# Reading a nanobody interface on a bacterial enamine/imine deaminase

Target, the enamine/imine deaminase: MIKRMPTSYGDVTLPACVVAGDYIFLSCHAGGHESADIIYQMEASFDSLGKSLESAGASFDDIVQINLYLKNIEDFRTARDVFYKYFKNGFPARMTTTTDFVSPPCLCMLDAIAYKQQNT

Binder, the starting nanobody (VHH): QVQLVESGGALVQPGGSLRLSCAASGFTVDSYNMRWYRQAPGKEREWVAGILALSGRDKYEDSVKGRFTISRDDARNTVYLQMNSLKPEDTAVYYCAKVVGGFGFFEYLYWGQGTQVTVSS

The predicted pose of the binder on its target:
């Protein structure tokens, strides 16, 4: 069973997440673009990701894989350290890479795959 | 129904202080990132201050840093903007905003109606 969680706003071609059986595929999440502060943007991005997880009945502890996208390689250590606030019971598999973003003020983005076993 | 109602805007003299309130209904202010924006006549709406839901971290546009403080009162479901050392360039309509989603490349906002602040001698 595939369930697509649309957004009420923005680009209709991009759902917040897609649930396929026990797996939840989260689209890229970002936030805090009003400030050029990597810690602020990382926390805002995690806040947004958390809302999408909650809508699918999951939490950060259910994330098994996460991708961290950075505009500037110099932000790696600072951005990585924000993970301690959100992963208290172990860290997911992670790819970290640098890239340009469509939105110029964007310093980071996160996407993820979560696993939440469905008991039926 | 989501609703944001700003209040507290007034005419003040340069150097004065003012506290704006944003009363929210239809959601809890501690569950969403909340922001203040302002729009001066003939200008684009600009961000002033924000407070994050999970971390509680506040952040400010450079021109108001040290003069303005954003806060929230979860019991009254209200967000505040304390404005000190007001200058004529702070004259604007001030808007409260709720961040409803941030994915892909953009953030999406729900806006209040605004409250007028005028700083003039």

The site combined a helix with neighbouring loops. The binder's CDR2 lay against target Tyr40, Glu43, Ala44 and Asp47 on the helix, while CDR1 reached target Glu34 and Lys51. CDR3 paired with the target backbone at Cys28 and Ala30 and covered target Tyr9. Numbering is sequential along each chain and follows no antibody scheme.

All structures and changes in binding were computed predictions, and none was confirmed by measurement. Each design carried substitutions in the template, meaning the best binder so far, and was compared with it.

## 1. p.Leu52Tyr

Binder Leu52, in CDR2, rested against target Tyr40, Glu43 and Ala44. On this prediction, p.Leu52Tyr would make binding much weaker. The variant could not be placed reliably, so its contacts were unknown. A long, rigid phenol may have fitted poorly so close to the helix.

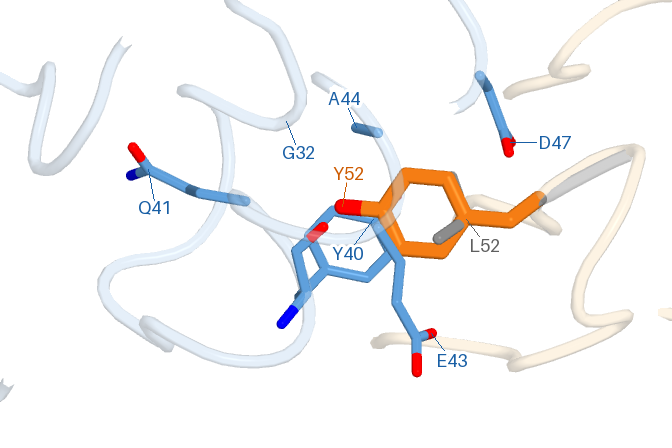
The p.Leu52Tyr variant laid onto the template's pose, with the old side chain gray, the new one orange, and target residues including Tyr40, Glu43 and Ala44 blue. These views use one predicted model apiece and draw its polar contacts as dashes; the text follows the consensus of the predictions, so the two can differ.

## 2. p.Phe105Gly

Binder Phe105, in CDR3, touched target Phe101, Val102 and Met109. The p.Phe105Gly variant was predicted to be a stronger binder and became the template. Glycine gave up that packing, but its backbone hydrogen-bonded to target Ser103. Added flexibility perhaps let the loop settle more comfortably, outweighing the lost hydrophobic contact.

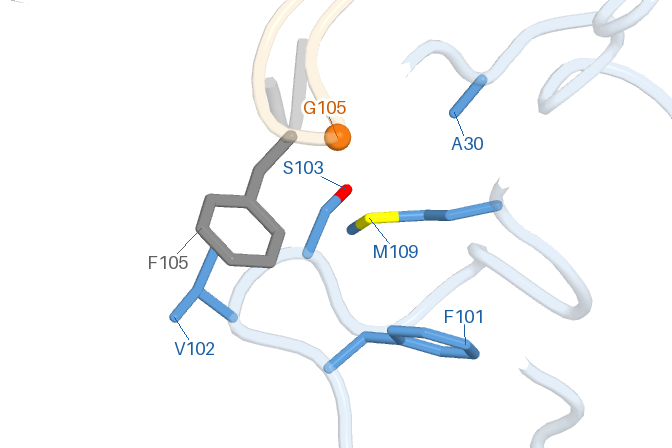
The p.Phe105Gly substitution beside target Phe101, Val102, Ser103 and Met109.

## 3. p.Arg35Ile

Binder Arg35, in CDR1, formed a salt bridge with target Glu34. The p.Arg35Ile change seemed to do little to predicted binding, and the template stayed. Isoleucine still touched Glu34, whose backbone gained a hydrogen bond from binder Trp47. That bond may have compensated, or the bridge may have been worth little.

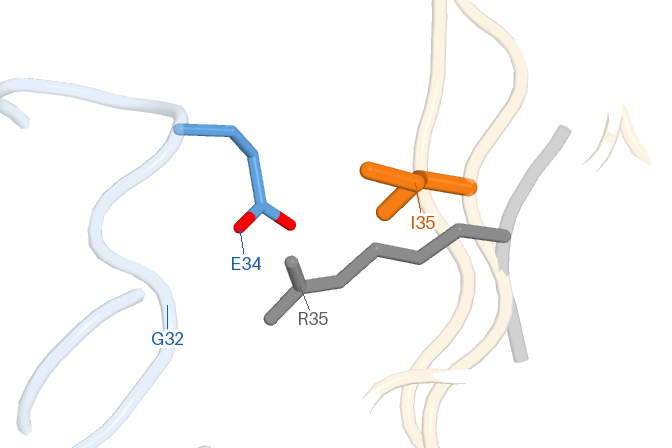
The p.Arg35Ile substitution near target Gly32 and Glu34.

## 4. p.Ser55Asn/p.Tyr110Leu

Binder Ser55, in CDR2, hydrogen-bonded to target Glu43, whereas Tyr110, in CDR3, had no lasting target contact. As modelled, the pair would weaken binding, and it was dropped. Asn55 kept the bond and Leu110 still lacked a steady partner. Elsewhere, binder Ala53 lost a backbone hydrogen bond and Ser31 gained one. These contacts did not explain the decline.

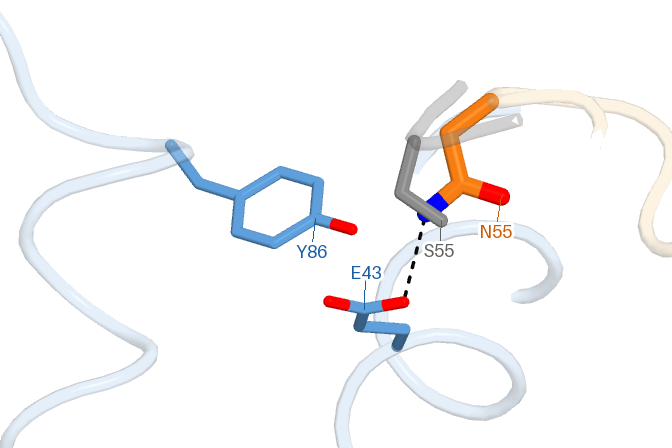
The p.Ser55Asn substitution with target Glu43 and Tyr86.

## 5. p.Leu52Lys

Lysine replaced binder Leu52 against target Tyr40, Glu43 and Ala44. This variant was computed to be a far weaker binder, with no dependable placement on the target. Although acidic residues lay nearby, the position probably needed nonpolar packing, and burying a charge carries a cost in lost hydration.

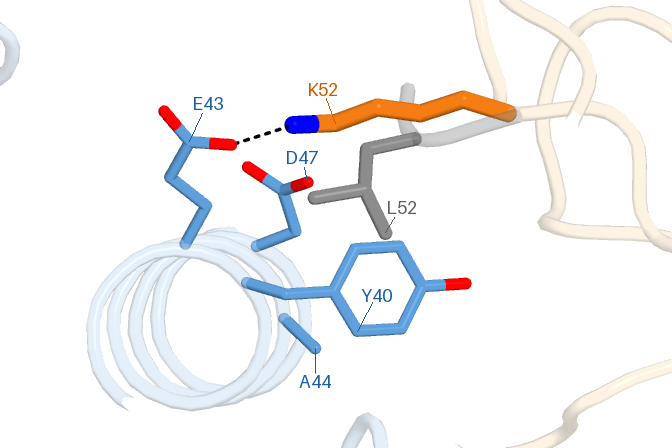
The p.Leu52Lys substitution facing target Tyr40, Glu43, Ala44 and Asp47.

## 6. p.Gly50Trp

Binder Gly50, in CDR2, only grazed target Tyr40. The p.Gly50Trp change seemed to hurt predicted binding badly. No trustworthy arrangement of the complex emerged. There was probably no room for an indole ring: a residue with little contact does not necessarily border empty space.

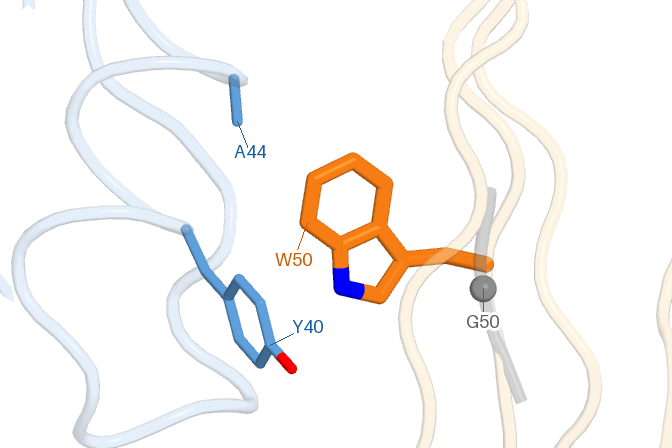
The p.Gly50Trp substitution near target Tyr40 and Ala44.

## 7. p.Leu52Phe

Phenylalanine took the place of binder Leu52 on target Tyr40, Glu43 and Ala44. By this calculation it would make binding weaker, so leucine stayed. The ring kept those partners and added target Asp47, but binder Tyr32, Leu54 and Lys59 each lost some packing. Extra bulk may have unsettled the surrounding interface, as the tyrosine result also suggested.

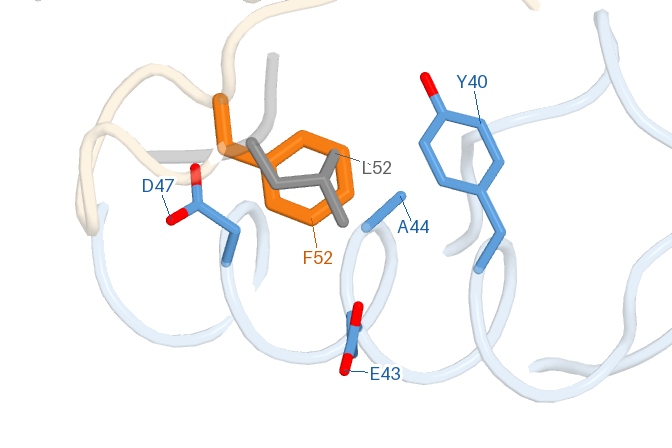
The p.Leu52Phe substitution against target Tyr40, Glu43, Ala44 and Asp47.

## 8. p.Ala53Lys/p.Lys59Asn

In CDR2, the binder's Ala53 backbone hydrogen-bonded to target Asp47, while Lys59 lay along target Ser35 and Tyr40 and formed a salt bridge with Asp37. The double variant was a much weaker predicted binder. Lys53 retained the backbone bond. Asn59 hydrogen-bonded to target Ser35 and touched Tyr40, but the bridge was gone. That loss was a plausible cause, though neither substitution was tested alone.

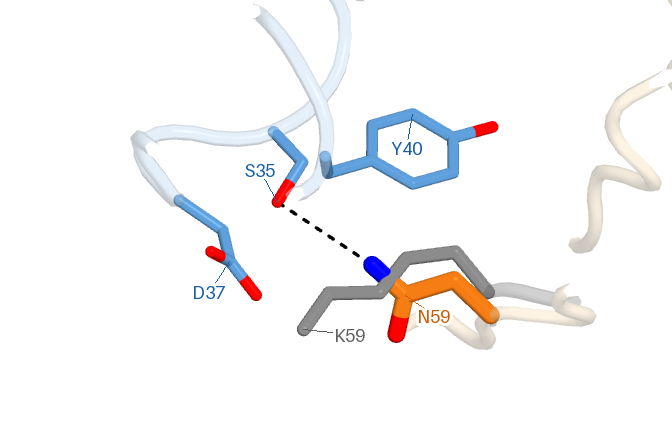
The p.Lys59Asn substitution beside target Ser35, Asp37 and Tyr40.

## 9. p.Phe103Val

Binder Phe103, in CDR3, sat among target Thr7, Ala16 and His29. The p.Phe103Val change seemed to help predicted binding and was carried forward. Valine kept these partners and added target Leu14, while the binder's Gly101 backbone gained a hydrogen bond to target Ser48. The compact hydrophobic group probably let the loop seat better.

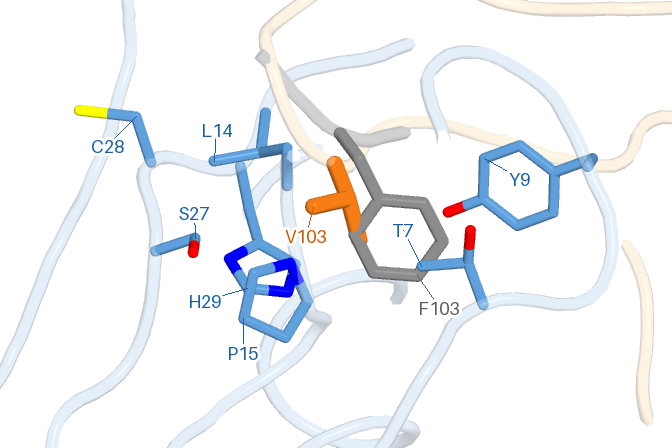
The p.Phe103Val substitution among target Thr7, Leu14 and His29.

## 10. p.Leu54Tyr

Binder Leu54, in CDR2, touched target Asp47 and Phe60 and made a backbone hydrogen bond to Asp47. On this prediction, p.Leu54Tyr would leave binding about the same, and it was not kept. Tyrosine preserved the Asp47 interactions and exchanged Phe60 for target Tyr86, apparently an even trade of aromatic partners.

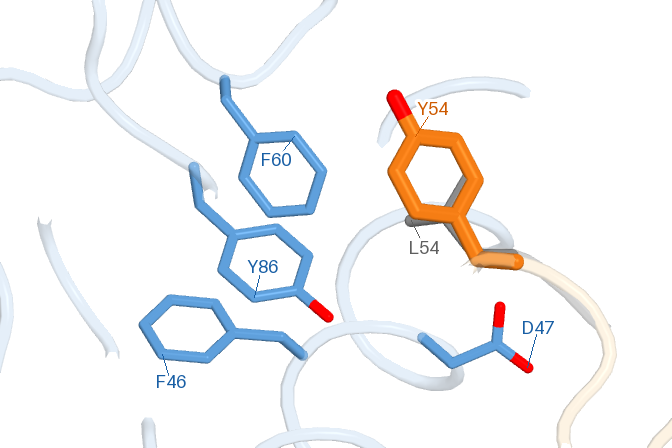
The p.Leu54Tyr substitution with target Asp47, Phe60 and Tyr86.

## 11. p.Tyr32Val/p.Arg57Thr

Binder Tyr32, in CDR1, leaned on target Lys51. Binder Arg57, in CDR2, formed a salt bridge with target Glu43 but lay near the positive Lys85. The variant was predicted to be about equally effective, leaving the template unchanged. Val32 only brushed Lys51, while Thr57 touched target Tyr40 and hydrogen-bonded to Glu43. These interactions, with less charge repulsion, may have offset the losses.

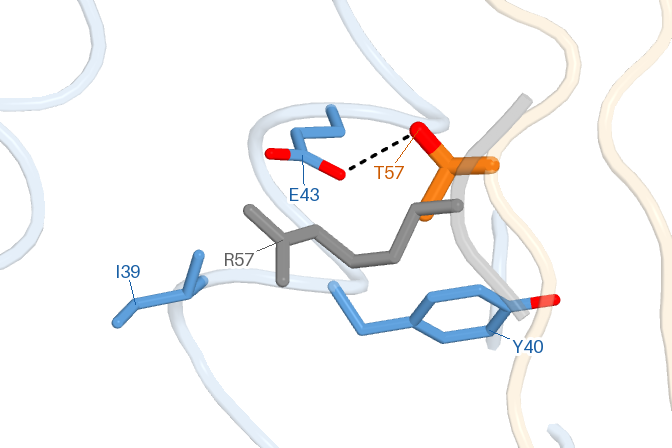
The p.Arg57Thr substitution near target Ile39, Tyr40 and Glu43.

## 12. p.Asn33Asp

Binder Asn33, in CDR1, made only glancing contact with target Ala44 and Asp47. The p.Asn33Asp change seemed to do essentially nothing to computed binding and was not retained. It put a negative charge near Asp47, but CDR2 contacts also rearranged, possibly balancing the repulsion.

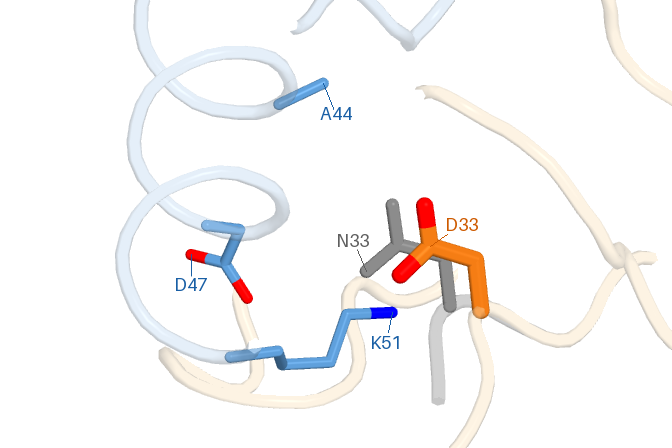
The p.Asn33Asp substitution beside target Ala44, Asp47 and Lys51.

## 13. p.Gly102Phe

Binder Gly102, in CDR3, hydrogen-bonded backbone to backbone with target Ala30. According to the model, p.Gly102Phe would make binding far weaker. The bond survived, and the ring touched target Ala30, Gly31 and Ser48. However, binder Gly101 lost its bond to Ser48 and binder Glu107 its packing against Gly31, suggesting that the ring displaced its neighbours.

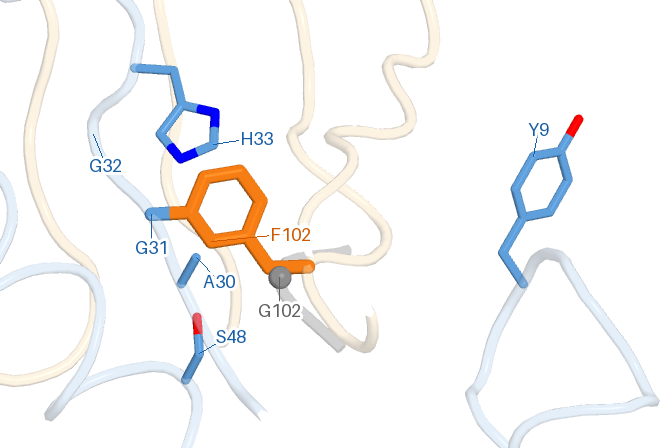
The p.Gly102Phe substitution among target Ala30, Gly31 and Ser48.

## 14. p.Gly102Glu

Glutamate replaced binder Gly102, the backbone partner of target Ala30. This variant was a weaker predicted binder than the template. The backbone bond persisted, but the side chain added no packing. A carboxylate confined there without a partner probably paid for lost hydration with little return.

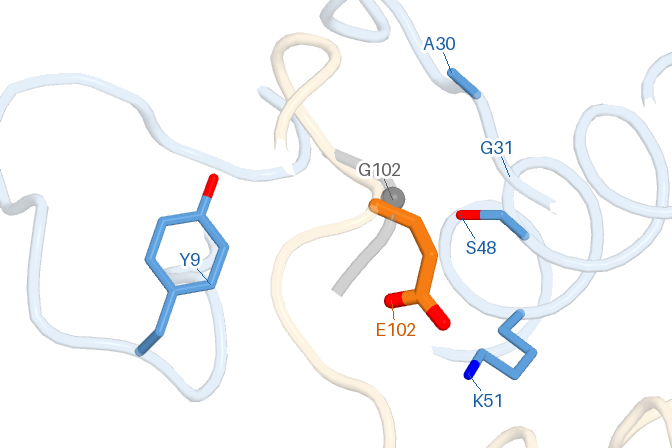
The p.Gly102Glu substitution near target Ala30, Ser48 and Lys51.

## 15. p.Gly102Tyr

Binder Gly102, bonded to target Ala30, was next changed to tyrosine. The change seemed to hurt modelled binding, so glycine remained. Tyr102 kept that bond, gained a backbone hydrogen bond to target Tyr9, and touched target Ala30, Gly31, Ala44 and Ser48. Binder Gly101 and Glu107 lost the same contacts as with phenylalanine. Together, the variants suggested a position too cramped for a large side chain.

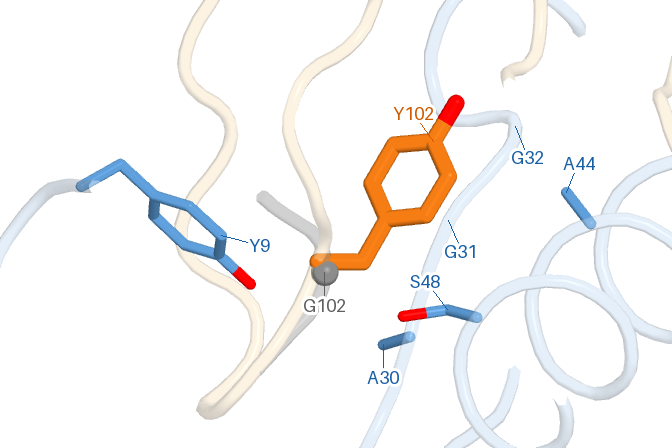
The p.Gly102Tyr substitution with target Tyr9, Ala30, Gly31 and Ser48.

## 16. p.Asn33Pro/p.Tyr108Ser

Binder Asn33 skimmed target Ala44 and Asp47, and Tyr108, in CDR3, covered target Tyr9 and Gly10. On this prediction, the pair would make binding much stronger, and the design became the template. Pro33 packed against Asp47, Ser108 still touched Tyr9, and binder Arg57 reached target Ile39, although CDR3 lost contacts with target Val102 and Ser103. Proline may have stiffened CDR1 and serine eased crowding, but their contributions could not be separated.

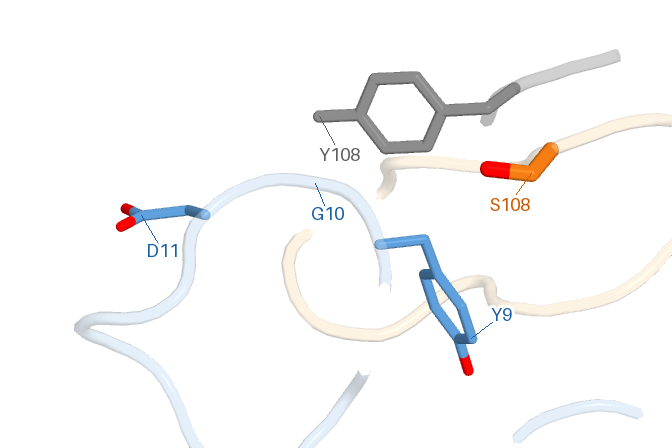
The p.Tyr108Ser substitution beside target Tyr9, Gly10 and Asp11.

## 17. p.Ser55Gly/p.Phe106Val

Binder Ser55 hydrogen-bonded to target Glu43, and Phe106, in CDR3, now lay over target Tyr9 and Gly10. The double variant was computed to be a far weaker binder and was set aside. Gly55 made no persistent contact, and Val106 scarcely reached target Val102. Losing the hydroxyl, the aromatic cover or both could have been responsible.

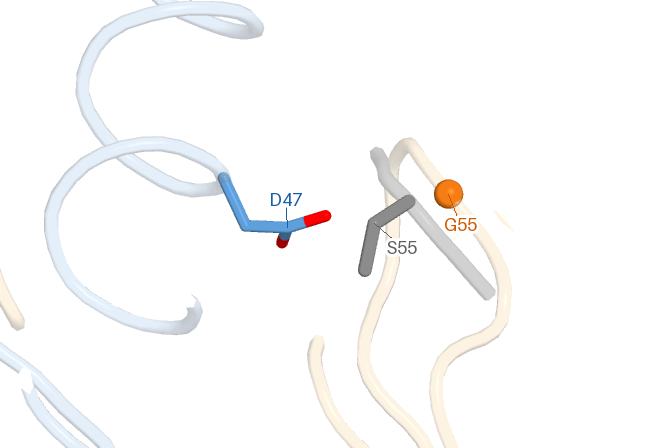
The p.Ser55Gly substitution near target Asp47, with the template laid onto the variant's pose.

## 18. p.Leu52Phe/p.Glu107Asp

Binder Leu52 contacted target Tyr40, Glu43 and Ala44, while Glu107, in CDR3, touched target Gly31 and hydrogen-bonded to the Gly32 backbone. The combined change seemed to hurt predicted binding greatly. Phe52 again added target Asp47. The shorter Asp107 touched target His33 and lost the bond, yet stayed near the negative Glu34. Phenylalanine alone had been less damaging on an earlier template, so the shortened acid probably added to the harm.

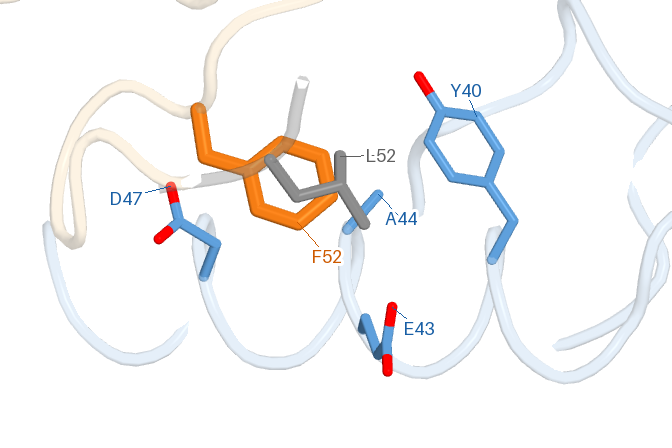
The p.Leu52Phe substitution of this pair, with target Tyr40, Glu43, Ala44 and Asp47.

## The final design and what the predictions favored

Design 16 was the best overall, with much stronger predicted binding than the start. It carried p.Asn33Pro/p.Phe103Val/p.Phe105Gly/p.Tyr108Ser.

Final sequence: QVQLVESGGALVQPGGSLRLSCAASGFTVDSYPMRWYRQAPGKEREWVAGILALSGRDKYEDSVKGRFTISRDDARNTVYLQMNSLKPEDTAVYYCAKVVGGVGGFESLYWGQGTQVTVSS

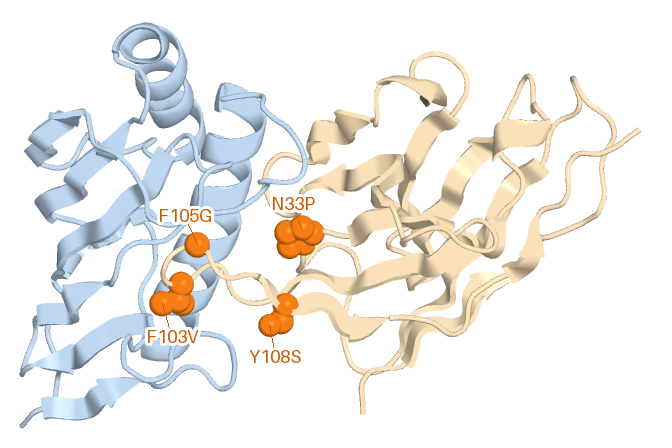
The whole final complex, with the target pale blue, the binder pale orange, and side chains that differ from the start as orange spheres.

Against the target helix, the predictions favored glycine at binder position 50 and leucine at 52. Around them, binder Ser55 hydrogen-bonded to target Glu43 and binder Lys59 paired with target Asp37. Both appeared worth keeping, though each was changed only alongside another residue. Binder positions 32, 35, 54 and 57 tolerated the alternatives tried.

Along the target loops, the predictions favored a slim CDR3, with binder Gly102 and Gly104 pairing with the target backbone, a compact hydrophobic valine at 103, and glycine at 105. Paired substitutions also supported an aromatic ring at binder position 106, the reach of glutamate at 107, and Pro33 together with Ser108. The choices to avoid, on these predictions, were large side chains at binder positions 50 and 102, and an aromatic ring or positive charge at 52, even where the larger residue touched more of the target.